The target is the ribbon-helix-helix protein CopG domain-containing protein from Acidithiobacillus.

Target sequence: MKNIENPIVEYLHTILERTDQLVEDVSDLRHRMAKLEQAVLEKKTRVSAYPPSTIKLNVVSEDPDNIKRLAKSLGVSEASVLLRIRRTQALFEKSHGKDISPLEMVAARLLGLID

Starting binder: MSKEKEEEIDEEIMAALEQLVEEHGEAMEKATSLEEKARITFETINWLEILLKMAENNPELQKILLDMSEASIKEFKELEKEILK

Here is the predicted structure of the unmutated complex.
Amino acid sequence: MKNIENPIVEYLHTILERTDQLVEDVSDLRHRMAKLEQAVLEKKTRVSAYPPSTIKLNVVSEDPDNIKRLAKSLGVSEASVLLRIRRTQALFEKSHGKDISPLEMVAARLLGLID
Amino acid sequence: MSKEKEEEIDEEIMAALEQLVEEHGEAMEKATSLEEKARITFETINWLEILLKMAENNPELQKILLDMSEASIKEFKELEKEILK
Repeated sequence: MKNIENPIVEYLHTILERTDQLVEDVSDLRHRMAKLEQAVLEKKTRVSAYPPSTIKLNVVSEDPDNIKRLAKSLGVSEASVLLRIRRTQALFEKSHGKDISPLEMVAARLLGLID
Repeated sequence: MSKEKEEEIDEEIMAALEQLVEEHGEAMEKATSLEEKARITFETINWLEILLKMAENNPELQKILLDMSEASIKEFKELEKEILK
């Protein structure tokens, strides 16, 4: 209950505030994406078949170049992304062999820590 | 809850994140319009939010996911601006 007056508490409060802001931002982006789709349709004569699905992920062997590309594209440091690569490598070795296609499927499996 | 369970969740989040990064990059390279790029970026942001919720007990991983999410939102807004020009 009583917190120490130190940088760790400040850090955690910042995480909470940024998370709350992110949730609001993503909700706003859903509306903005719908507007963009409408604006593109008004410039075209017919609707293209655009899959409404989320991005699907497969199990991928470790590749540092993809992490570097994302860090550069998103403006985050490589060190932050690399922090967990070692554990991810171990996970890849253990859990290979299944075509784990959709990320929502992976998320459901992760919550199934019922093991 | 248990320390072992939390470490397994963190490892699964990192694996999913690595896959997301690869698929995002591949899709962006294949994209032929700004609207396609905006859609890809929007879908990446949605997945990052999902991963962030799963990382609720790991502030260091939450920071990584927040950094990536905020950068992706900025990119989406830049694409949006160009599309609406």

All structures and binding outcomes here are computed, and none has been measured.

## Mutant 1: E22K+L66S

Binder E22 has no steady partner, while L66 lies against target I15, R18 and L22. With E22K+L66S, the binder is predicted to bind far less tightly. No reliable pose emerges. The likely cause is that small, polar serine leaves a largely hydrophobic patch uncovered, though neither swap is tested alone.

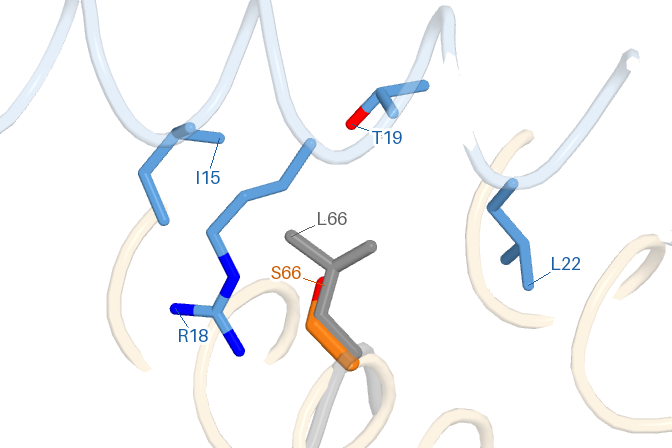
L66S laid onto the earlier pose beside target I15, R18, T19 and L22, with the old side chain gray, the new orange and the target blue. The close-ups each come from a single predicted structure, whose polar contacts are dashed; the text counts only contacts that most of the models share.

## Mutant 2: Q19N+R39N+D67S

Binder R39 pairs with target E37 and touches Y50, D67 pairs with target R18, and Q19 has no steady partner. This variant is predicted to engage the target less strongly than the starting design. In a shifted pose, N39 touches target M33 and S67 hydrogen-bonds to R18. Trading salt bridges for neutral contacts probably accounts for the loss.

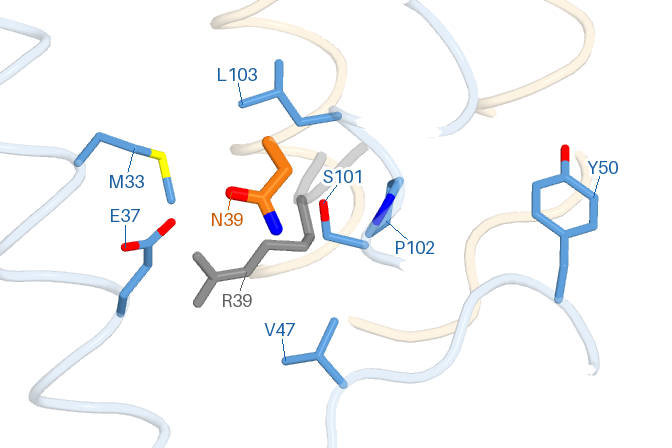
R39N with nearby target residues, including M33, E37 and Y50.

## Mutant 3: I45V+E70D+F76V

Binder I45 rests on target L29, E70 pairs with R18, and F76 spans L29, M33 and L36. Upon these swaps, the modelled complex forms far less readily, with no dependable pose. Each swap shortens a contacting side chain, so the binder may simply fail to reach its partners.

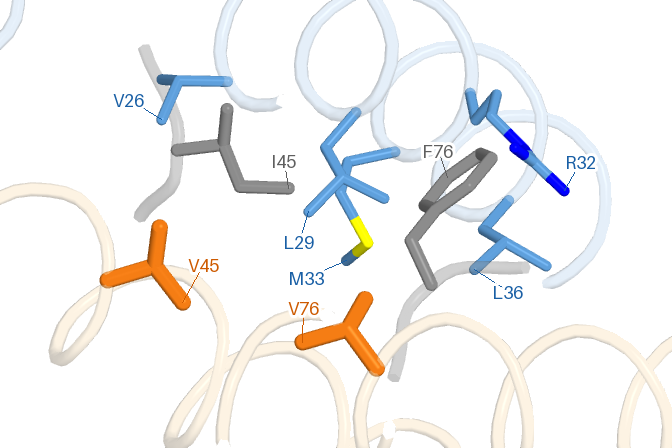
F76V and I45V around target L29, M33 and L36.

## Mutant 4: E12K+L20F

Neither binder E12 nor L20 holds a steady contact. This variant brings no predicted gain or loss, and the starting design stays. The pose shifts, but neither new side chain finds a partner, which may explain the indifference.

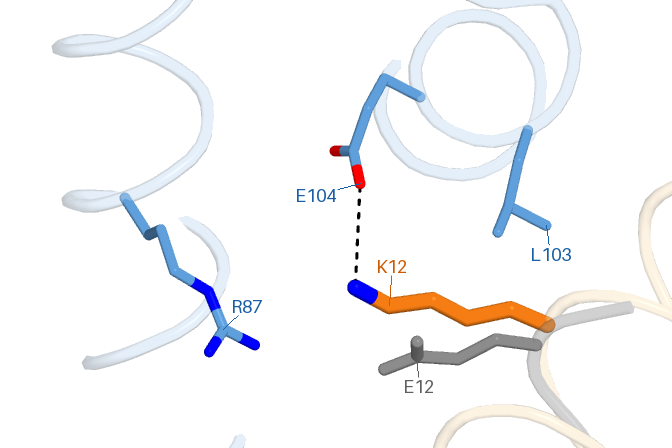
E12K near target R87, L103 and E104, with the old binder laid onto the new pose.

## Mutant 5: A16K+E22K+I73E

Binder A16 grazes target L103 and V106, E22 has no steady partner, and I73 sits on target L29. With these swaps, predicted binding is weaker. The pose shifts, and neither lysine settles on the target. E73 lies against target D25, where like charges presumably cost more than a new backbone hydrogen bond from binder P59 to target Y11 returns.

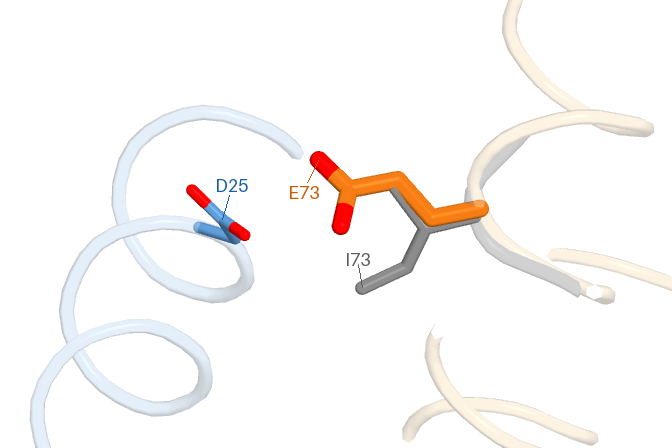
I73E beside target D25, with the old binder laid onto the new pose.

## Mutant 6: W47Q+K63E+I73T

Binder W47 touches target L103, K63 touches Y11, and I73 touches L29. This variant is predicted to engage the target more strongly and becomes the best design so far. In a shifted pose, Q47 loses contact, T73 keeps target L29, and E63 hydrogen-bonds to Y11 while lying against both Y11 and I15. That fuller contact is a plausible source of the gain, but it isn't isolated.

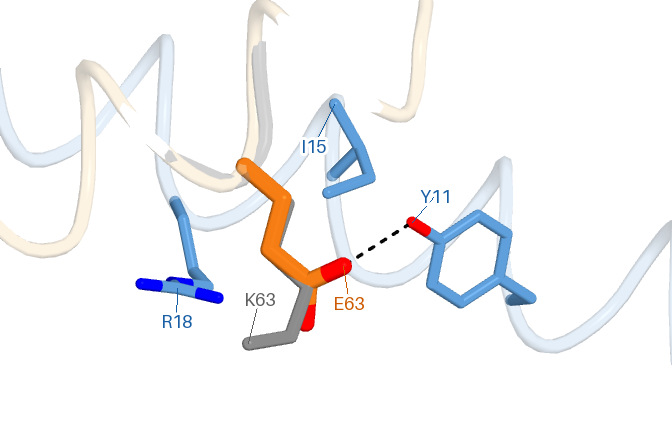
K63E with target Y11, I15 and R18.

## Mutant 7: K77R+E80Y

Binder K77 sits against the like-charged target R32, while E80 pairs with R32 and touches L36. Upon K77R+E80Y, the complex is predicted to form far less readily than with mutant 6. Its pose is unresolved. Removing the acid while keeping a positive neighbor probably leaves repulsion from target R32 uncompensated.

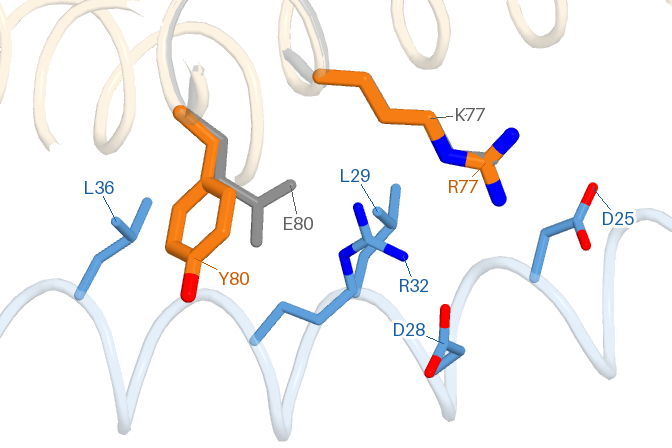
E80Y and K77R laid onto the earlier pose near target L29, R32 and L36.

## Mutant 8: A38I+E80N+I83W

Binder A38 skims target M33 and L36, and E80 holds R32. Binder I83 touches target L36 and makes a backbone hydrogen bond to K43. This variant is one to drop, with far weaker predicted binding and no trustworthy pose. Losing the E80 charge is again a suspect, though the bulkier I38 and W83 could also crowd the interface.

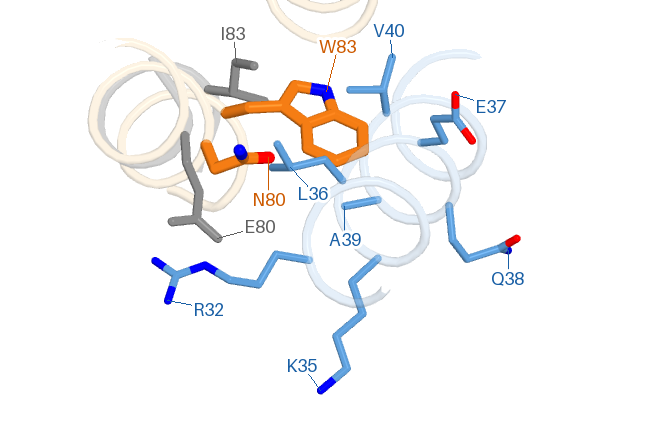
I83W and E80N laid onto the earlier pose near target R32, L36 and V40.

## Mutant 9: E35L+T73I

Binder E35 touches target M33 and V40 but lies near the acidic E37, and T73 rests on target L29. With E35L+T73I, the binder is predicted to bind more tightly, making this the best design so far. L35 covers target M33, L36, E37 and V40, and the restored I73 keeps L29. Leucine likely suits this mostly hydrophobic patch and removes a repulsion, although isoleucine may contribute too.

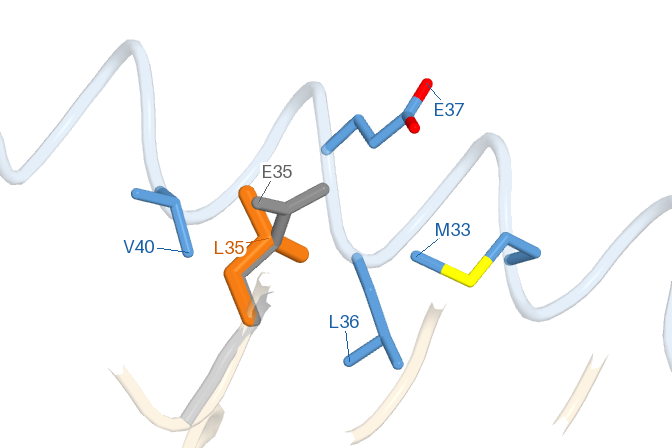
E35L with target M33, L36, E37 and V40, the old binder laid onto the new pose.

## Mutant 10: E18Y+H24M+L34Y

Binder E18 touches target R84, H24 hydrogen-bonds to S101 and touches L103, and L34 meets A49. This variant is predicted to engage the target about as strongly as mutant 9, which stays. The pose shifts and all those contacts lapse, suggesting they are dispensable. Binder I73 also gains target D25, while I45 loses L29.

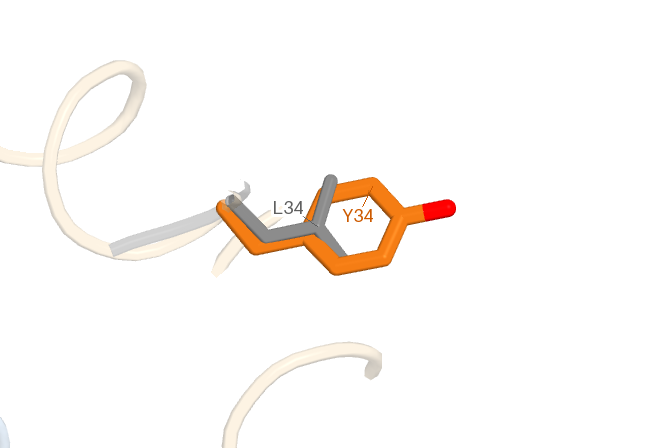
L34Y, with the old binder laid onto the new pose and no target residue close enough to draw.

## Mutant 11: M68I+A71E

Binder M68 lies on target L103 and V106, and A71 on P102. Upon these swaps, the modelled complex forms about as readily, so mutant 9 stays. The pose shifts and neither new residue holds a contact, so these positions seem to contribute little.

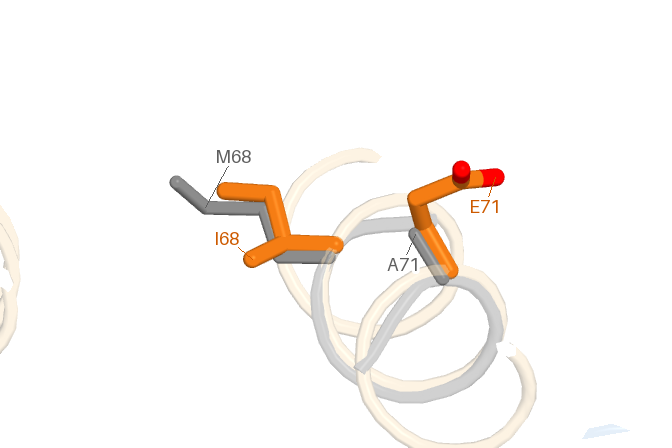
M68I and A71E, with the old binder laid onto the new pose and no target residue close enough to draw.

## Mutant 12: R39K+F42M+K77E

Binder R39 touches target M33 and pairs with E37, F42 covers L29, R30 and M33, and K77 adjoins R32. This variant offers no predicted gain or loss and is not kept. K39 and M42 preserve the old contacts, and E77 forms a salt bridge with target R32. Binder N46 and E49 gain polar contacts with target R30, while I45 moves from L29 to V26. The contacts don't explain why better charge pairing yields nothing.

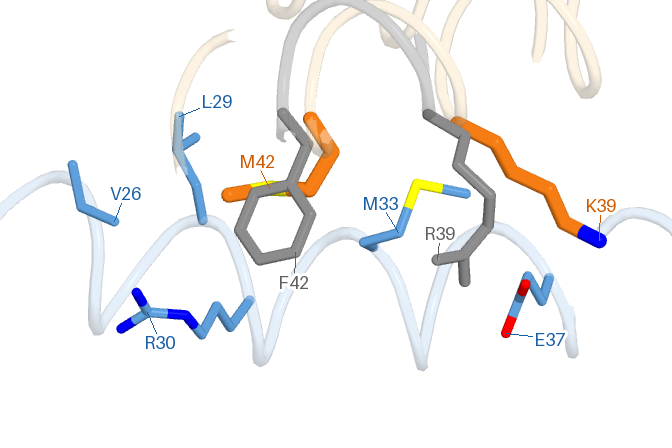
F42M and R39K with target V26, L29, R30, M33 and E37.

## Mutant 13: A38V+T41V+Q62K

Binder A38 touches target M33, Q62 touches I15, and T41 has no steady partner. With these swaps, predicted binding is about as tight, and mutant 9 stays. K62 keeps target I15, and V41 remains unengaged. Binder V38 adds target L36 and I45 adds V26, but L35 loses L36 and R39 loses M33, so the changes may cancel.

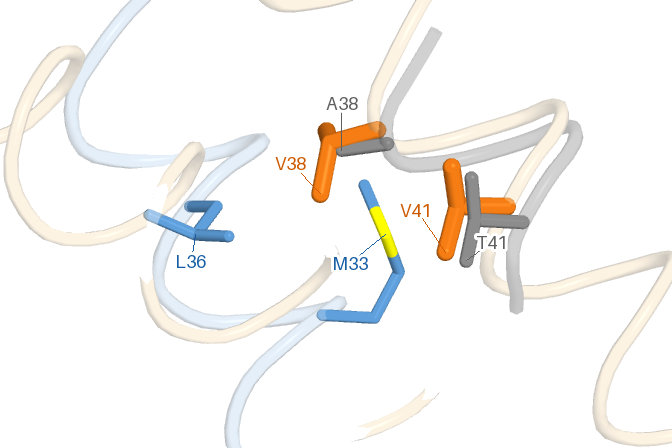
A38V and T41V with target M33 and L36.

## Mutant 14: L34M+L52K+E60M

Binder L34 meets target A49, L52 rests on T19, and E60 brushes Y11 and S73. This variant is predicted to engage the target less strongly than mutant 9. M34 loses contact, M60 only skims target Y11, and K52 stays on T19 with an added hydrogen bond. Partly burying a lysine may cost more than that bond repays.

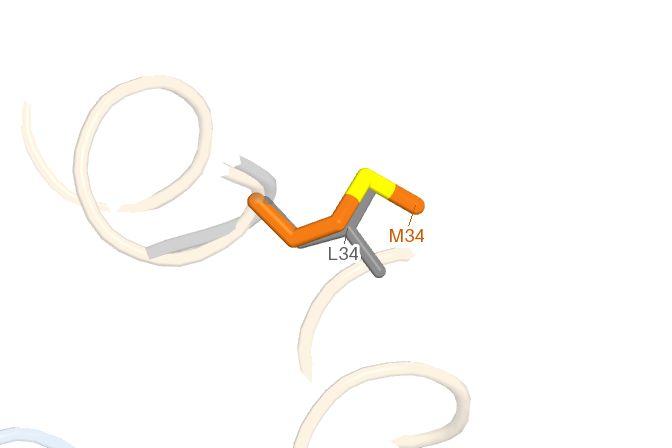
L34M, with the old binder laid onto the new pose and no target residue close enough to draw.

## Mutant 15: V21D+R39N+F42L

Binder V21 grazes target E104, R39 holds M33 and E37, and F42 covers L29, R30 and M33. Upon these swaps, the complex is predicted to form far less readily. The binder docks differently, with D21 hydrogen-bonding to target Y11, N39 brushing D25, and L42 on D25 and L29. Losing the grip on target M33 and E37 may unseat the binder's second helix.

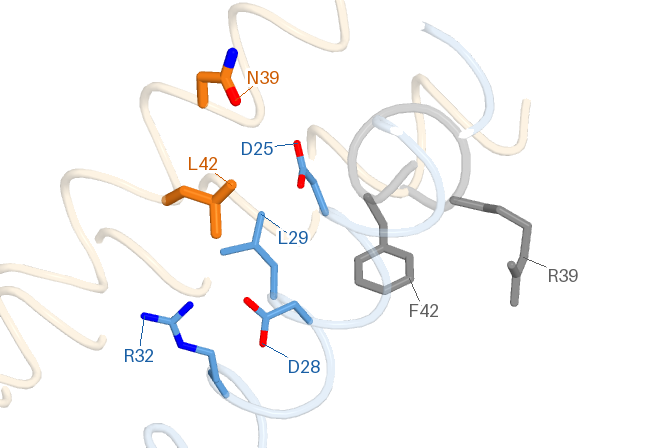
F42L and R39N with target D25, D28, L29 and R32, the old binder laid onto the new pose.

## Mutant 16: E23I+L52V+E60K

Binder E23 has no steady partner, L52 rests on target T19, and E60 brushes Y11 and S73. This variant is a keeper, predicted to bind better than mutant 9. In a shifted pose, I23 nestles against target L103, V106 and A107, V52 touches T19 and L22, and K60 only skims Y11. Binder E49 also gains target L22 and V23, and I73 gains D25. Broader hydrophobic coverage is the likely reason, though no single swap can be credited.

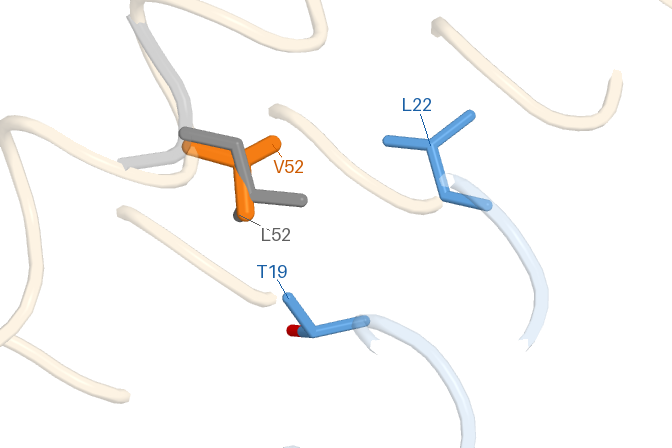
L52V with target T19 and L22, the old binder laid onto the new pose.

## What the target wants

Mutant 16 is the best overall, with a confidently modelled interface and far better predicted binding than the start. It carries E23I+E35L+W47Q+L52V+E60K+K63E.

Final binder: MSKEKEEEIDEEIMAALEQLVEIHGEAMEKATSLLEKARITFETINQLEILVKMAENNPKLQEILLDMSEASIKEFKELEKEILK

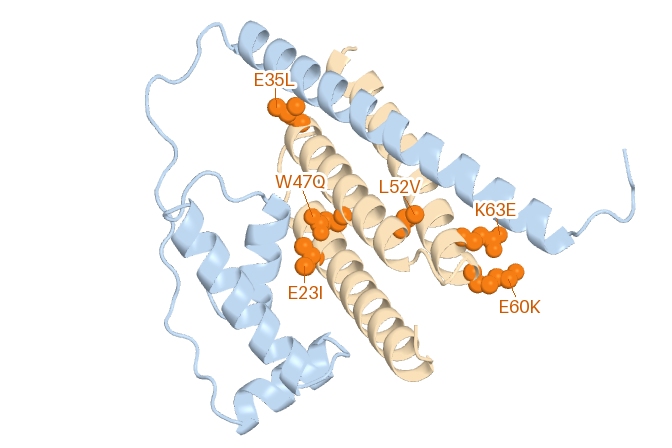
The final complex, target pale blue and binder pale orange, with side chains that differ from the start as orange spheres.

The predictions favor hydrophobic cover along the target's helical stripe of I15, L22, L29, M33, L36 and V40. Binder L35, F42, I45, V52, L66, I73 and F76 supply it, with methionine tolerated at 42 and threonine at 73. Binder L20 and I23 cover a second patch around target L103.

Along the edges, the favored designs pair binder acids D67 and E70 with target R18, and E80 with R32. They also keep a positive residue at binder 39 for target E37, and a glutamate at 63 that hydrogen-bonds to target Y11.

Since swaps always came in groups, the cautions are inferences. The predictions argue against shrinking binder L66 or F76, neutralizing 39 or 80, placing lysine at 52, or putting an acid at 35 or 73, beside the target's own acids.